# Reshaping a minibinder for a Vibrio WYL domain protein

The target is a WYL domain-containing protein from Vibrio.

Target sequence: MSSKPNRQRIEHIELVFEIYSHIPTQRKVTVNEIHERLASTGIKRSKRTVQRCLNILTDYLDIEKDDRTLPYSYHRRSQPNVFMGPKESVLLEFAFESLKATLPESYLSSMQCAFAPFLLTDHNQGPRIDIRYTLINQKENYDEALFDKLCLAIYYQREIRLHLNSEQTLQYVCPLGLVLESEALQLIYQFENHVYAIPLNQIQDIYISTFGFTYPKGFSLSEVITPKREPTLIAKCSNNHTRNDHEKY

Starting binder: SKDYEEFKEIVEYIARKPEVPASDKIIFLAKLLQKLAKEKGATFVFRVGDKKIIFFVLYRDKDGNLQLETLPLDLNDFESSAKILLEIMKAIS

Here is the predicted structure of the unmutated complex.
Amino acid sequence: MSSKPNRQRIEHIELVFEIYSHIPTQRKVTVNEIHERLASTGIKRSKRTVQRCLNILTDYLDIEKDDRTLPYSYHRRSQPNVFMGPKESVLLEFAFESLKATLPESYLSSMQCAFAPFLLTDHNQGPRIDIRYTLINQKENYDEALFDKLCLAIYYQREIRLHLNSEQTLQYVCPLGLVLESEALQLIYQFENHVYAIPLNQIQDIYISTFGFTYPKGFSLSEVITPKREPTLIAKCSNNHTRNDHEKY
Amino acid sequence: SKDYEEFKEIVEYIARKPEVPASDKIIFLAKLLQKLAKEKGATFVFRVGDKKIIFFVLYRDKDGNLQLETLPLDLNDFESSAKILLEIMKAIS
């Protein structure tokens, strides 16, 4: 059993880290400046090698390249996607409480850990979220395995084959998102250039395709109005989403 | 495994750089882990908050079941965050 590390790969990554550590947030630096800083710490590499590492950093990390003038300069993007404002915190708490009411119980621990850093509760203001299910605190009746598959397909934007409880099968379905409305979690999907909604408890199973899709032009999940029980035409799509369009770049 | 031992050596190298802020070290290692996980068929997504990184690790276990795990990392505590990243790397190795 081989456990020997690859020294060359390790030394390359260490060099990438060293270059990364010399890129500031508040100002821009050039390849020459980074090269000189590395040399002053005893790291002797060619400018070409430093440039290669900068290209890796720009592709994979928060490093921005300013290519408007020569020489090119680099800086760390000052951060971040922050859901940390009072409004965003309230919205996140609303989302978290809504999901607790609808998601499989096995997800609750993971969701709490994921949301905890963003759920800033100021005890002076009290709870900022009030979720009202006036009659019932019961979770929707749906298959957890189905929910898992839908999350995967939606996240990666993959086409699916949709098996309905009626035994009908729909091919080349584009799962656009999930909407909780009227105590029903519904899948919003595109099929044959039309947008539909269906409650999850009417879906028997799905099969995830290797084909991806792009969202219909002008689609907004927030503008969707969902019926309570059956697939219903919501909107007609304005573009061509067919099986043969996957060749596009 | 070889990839775990390589990752561990990089963590140790970075730990010996006291002049580098803990947040920079943790963000670098998180991105490195994300790249390595993709090569092994494990997918994770993370968001950088003000003081924490949240990882969502999405993978299929040996039975084919989809698993979602979430792990907060404290951007001000390199030692605890590095330990968590090492455990993730070991698990996907």

Every structure and binding outcome here comes from computation, not from experiment.

## 1. What does I54V do in the binder's second strand?

Prediction: The mutant ranks about level with the starting design, which remains the incumbent.

I54 rests against the target's A114, P117 and F118. Valine, one carbon shorter, keeps no consistent contact, and the binder shifts position. Those contacts appear dispensable in this arrangement.

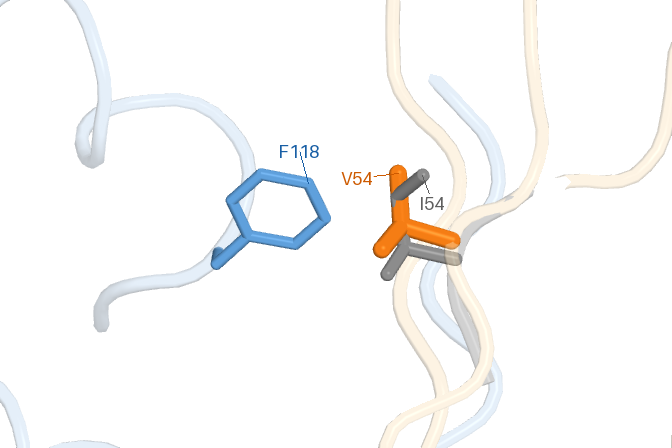
I54V near target F118, with the old binder overlaid on the new pose, the old side chain gray, the new one orange and the target residue blue. Throughout, dashed lines are the polar contacts of just the one model drawn; the description keeps to bonds found in a majority of the models.

## 2. How do K35I and F56A fare together?

Prediction: The modelled interface improves, and this mutant becomes the incumbent.

In the binder's second helix, K35 only grazes target Y60, whereas isoleucine settles against it, a reasonable match for an aromatic ring. In the second strand, F56 brushes target A114, and its small replacement brushes L92. Either swap, or both, could account for the gain.

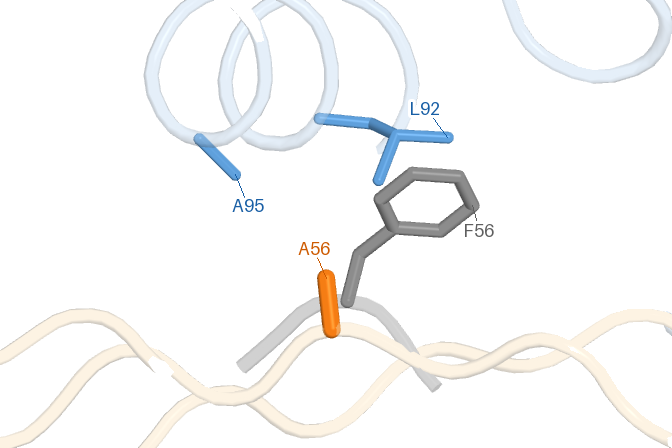
F56A beside target L92 and A95, with the old binder overlaid on the new pose.

## 3. What follows from K52F in the second strand?

Prediction: Computed binding goes up, so K52F joins the incumbent.

The lysine has no lasting partner, but phenylalanine meets Y107 and M111 on a target helix. Covering these largely nonpolar side chains with a ring probably helps. The pose also moves: binder T43 gains a hydrogen bond to target K87, and binder R47 reaches target L92 and F115, while some other contacts lapse. The benefit may therefore extend beyond the ring itself.

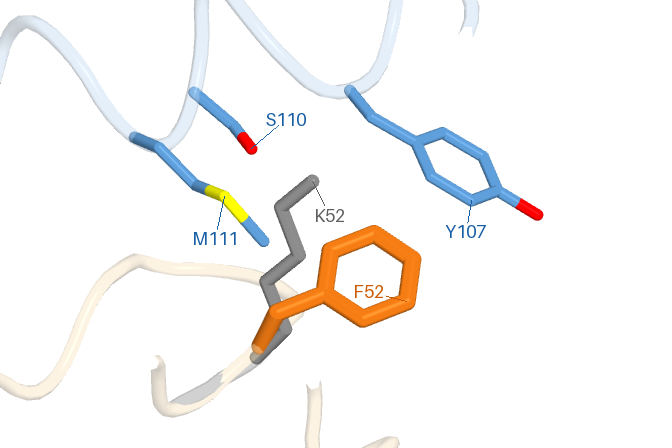
K52F with target Y107, S110 and M111, the old binder superimposed on the new pose.

## 4. Where does F28W, in the second helix, rank?

Prediction: It roughly ties with the incumbent and is not kept.

F28 sits among the target's I13, V16, F17, Y20 and L61. The larger tryptophan retains V16, F17 and Y20 but gives up I13 and L61. Binder K31 and I35 form new contacts with that leucine, which may compensate.

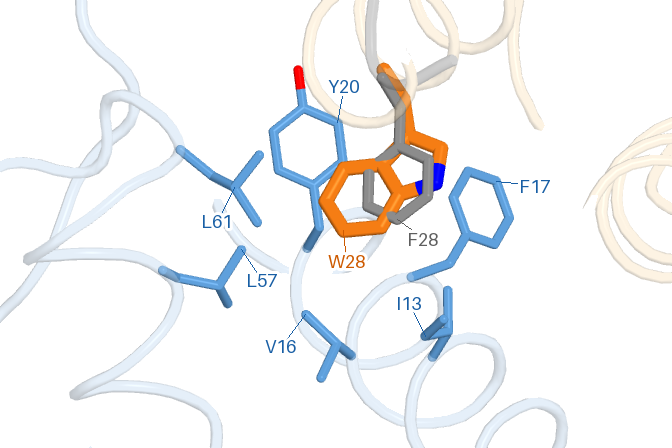
F28W among target I13, V16, F17, Y20, L57 and L61.

## 5. What happens when L36D adds a charge to the second helix?

Prediction: Computed binding holds about steady, and the incumbent stays.

Leucine scarcely reaches target R9, while aspartate forms a salt bridge with it. However, binder E39 loses its own bridge to that arginine, so the swap seems to trade one acidic partner for another.

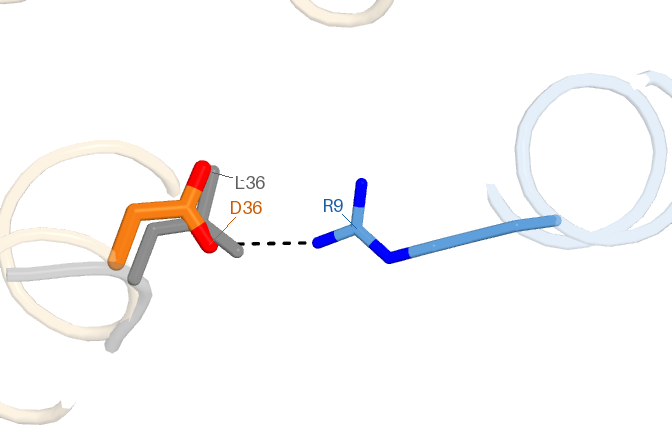
L36D next to target R9.

## 6. What do E6W and I10W do in the first helix?

Prediction: The pair ranks lower and is dropped.

Binder position 6 moves from the target's N6 and I10 to R9 and I13. Position 10 keeps target I13 and adds E14 and F17. Meanwhile, binder E9 loses its salt bridge to target R7, and binder E19 comes close to the similarly charged target E18. Two bulky rings may upset the surrounding charge pairing, though neither is tested alone.

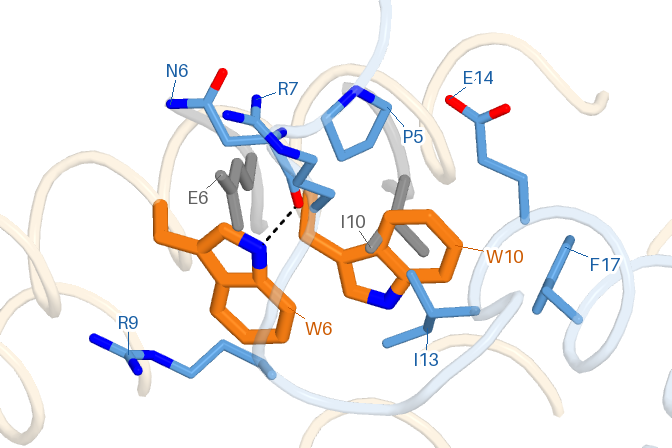
E6W and I10W with target P5, N6, R7, R9, I13, E14 and F17.

## 7. How does the second helix respond to K25W?

Prediction: The modelled interface deteriorates sharply, so the incumbent keeps its lysine.

K25 lies against target F17. With tryptophan, the binder cannot be placed reliably, leaving no new contacts to interpret. A rigid double ring may not fit where a slender, flexible chain does.

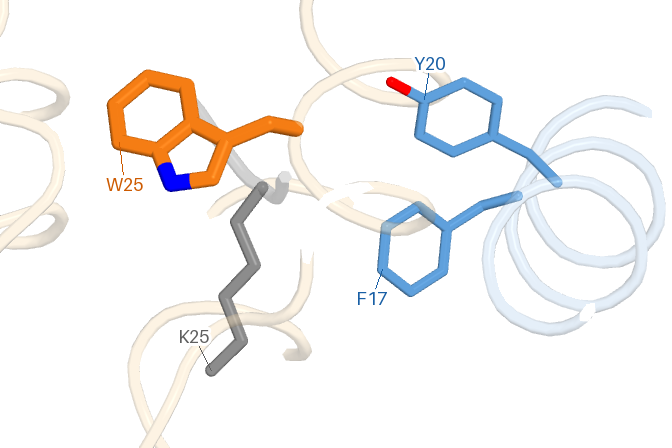
K25W near target F17 and Y20, with the mutant overlaid on the earlier design's pose.

## 8. What comes of I14A in the first helix?

Prediction: The ranking hardly moves, and the swap is not carried forward.

Isoleucine and alanine both touch target F17, and binder Y13 now contacts that ring too. The extra bulk of isoleucine appears unnecessary here.

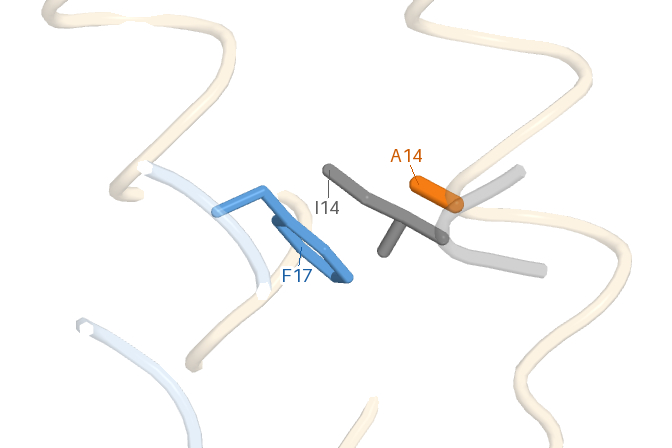
I14A beside target F17.

## 9. How does V45A affect the first strand?

Prediction: This mutant is comparable by the score, leaving the incumbent in place.

Valine meets the target's E88, L91 and L92. Alanine keeps E88 and L92, suggesting that the contact with L91 contributes little from this position.

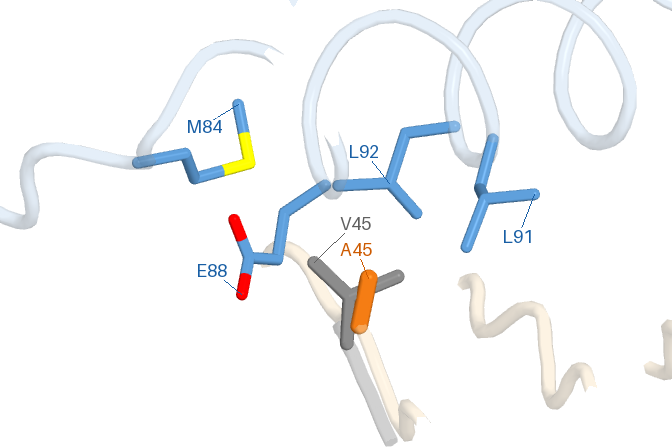
V45A with target M84, E88, L91 and L92.

## 10. What if E9W and F28I alter both helices?

Prediction: Computed binding goes down steeply, and neither swap is kept.

In the incumbent, E9 forms a salt bridge with target R7 and touches target I10, while F28 occupies the hydrophobic patch around target F17. The mutant has no trustworthy pose. Losing the charge pair, the aromatic ring or both could be responsible.

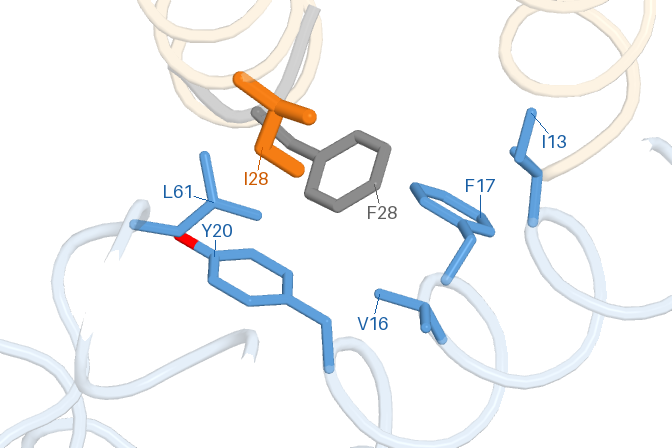
F28I with target I13, V16, F17, Y20 and L61.

## 11. How do Y13K and K25N compare with the incumbent?

Prediction: They rank far lower, and the incumbent stands.

In the first helix, Y13 contacts target E14 and hydrogen-bonds to target E18. Lysine instead touches target I10 and forms a salt bridge with E14. In the second helix, N25 still meets target F17. The lost tyrosine interactions may matter, as may the lost charge at position 25, but the contacts do not clearly explain so large a drop.

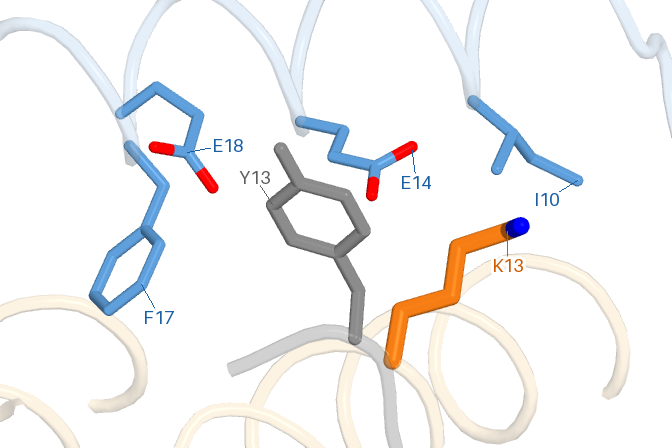
Y13K among target I10, E14, F17 and E18.

## 12. What does I14F do in the first helix?

Prediction: The mutant is inferior by the score and is set aside.

Phenylalanine contacts target F17 just as isoleucine does, but binder K17 loses touch with that ring, and binder T70 with target L99. Since alanine is tolerated, position 14 seems to accept a smaller side chain more readily than a larger one.

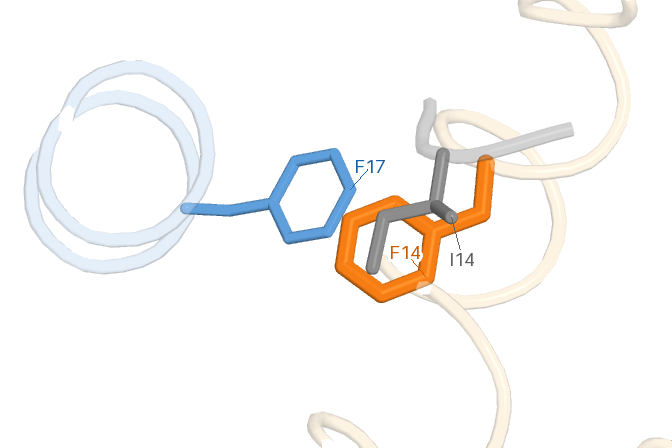
I14F beside target F17.

## 13. What is the effect of D24E with V45M?

Prediction: The modelled interface deteriorates, so both swaps are left behind.

In the second helix, glutamate preserves the salt bridge to target R76. In the first strand, methionine keeps target E88 and L91 but loses L92. The binder shifts, breaking hydrogen bonds from its T43 to target K87 and from its R47 to the backbone of target A114. The longer methionine may displace the strand, although D24E cannot be excluded.

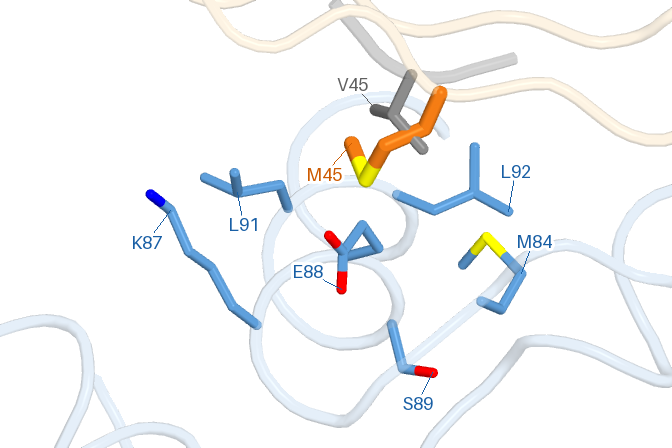
V45M with target M84, K87, E88, S89, L91 and L92.

## 14. How does K31Q fare in the second helix?

Prediction: It ranks higher and becomes the incumbent.

Lysine simply leans on target L61. Glutamine keeps that contact, reaches the target's D62 and P80, and hydrogen-bonds to Y20 and D62, including the latter's backbone. An amide can both donate and accept hydrogen bonds, which probably suits this polar edge of the hydrophobic patch. Binder F46 also gains contact with target P80, and binder L68 with target I131.

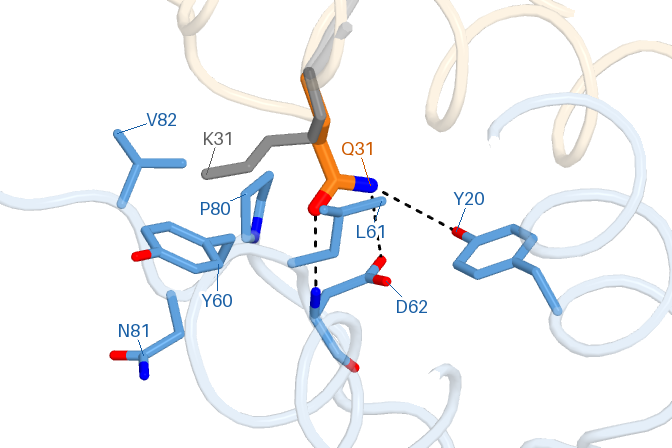
K31Q among target Y20, Y60, L61, D62, P80, N81 and V82.

## 15. What happens with N65L in the third strand?

Prediction: Computed binding is essentially unchanged, and the incumbent keeps N65.

Asparagine contacts I136 and N137 in a target loop and hydrogen-bonds to the I136 backbone. Leucine only skims target K139 and N141. Losing the bond costs little, suggesting that this attachment is peripheral.

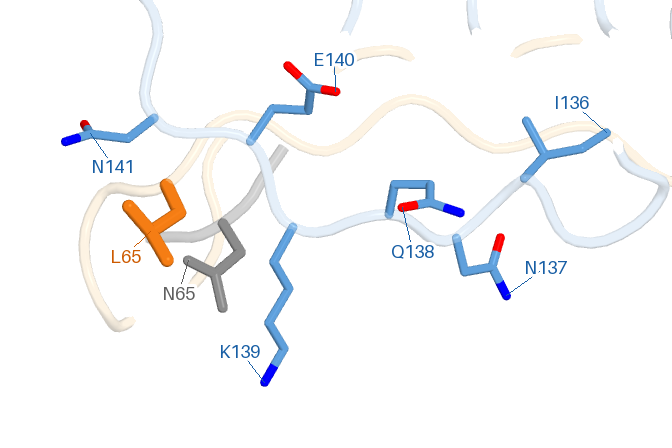
N65L alongside target I136, N137, Q138, K139, E140 and N141.

## 16. Where do R47D and T70D rank as a pair?

Prediction: The mutant ranks lower and is not adopted.

From the first strand, R47 contacts the target's Q79, L92, F115 and F118 and hydrogen-bonds to the A114 backbone. Aspartate holds none of these. In the third strand, T70 meets target A95 and L99, whereas D70 only brushes Y156. The pose shifts as well. Short, charged side chains probably suit these largely hydrophobic surfaces poorly, though their separate costs are unknown.

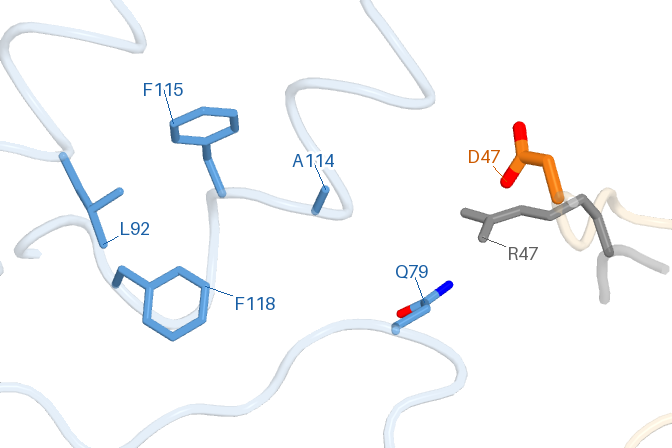
R47D with target Q79, L92, A114, F115 and F118.

## The highest-ranked design

The best design is mutant 14, which carries K31Q, K35I, K52F and F56A. It ranks far higher than the start, and its interface is predicted with confidence.

Final binder: SKDYEEFKEIVEYIARKPEVPASDKIIFLAQLLQILAKEKGATFVFRVGDKFIIFAVLYRDKDGNLQLETLPLDLNDFESSAKILLEIMKAIS

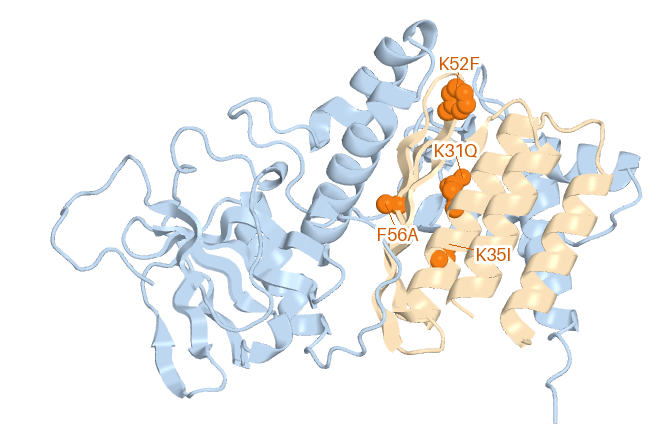
The whole final complex, with the target pale blue, the binder pale orange and the side chains that differ from the start as orange spheres.

## What this target wants from a binder

The predictions favor covering two hydrophobic regions and matching the polar groups at their edges. The binder's helices cover the first, around target I13 and F17, with an aromatic residue at position 28 supported by I10, K25 and L32. At the rim, they favor a hydrogen-bonding glutamine at 31. The best model also pairs binder acids E6, E9, D24 and E39 with target arginines, and binder Y13 and K17 with target E18.

The binder's strands cover the second region, running from target L91 to F118. Here the predictions favor phenylalanine over lysine at 52, near target Y107. Nonpolar I54 and L68, the long side chain of R47 and the small, uncharged T70 extend that coverage. Binder I35 and A56 are supported only as a pair.

The predictions disfavor tryptophan at binder position 25 and phenylalanine at 14. They also argue against four further kinds of paired change: tryptophans at 6 and 10, aspartates at 47 and 70, longer chains at 24 and 45, and, most strongly, replacing an interface aromatic together with a charged helix residue, as in E9W with F28I or Y13K with K25N. Alanine is tolerated at 14 or 45, and a new salt bridge is no guarantee of better predicted binding, especially when it displaces an existing one.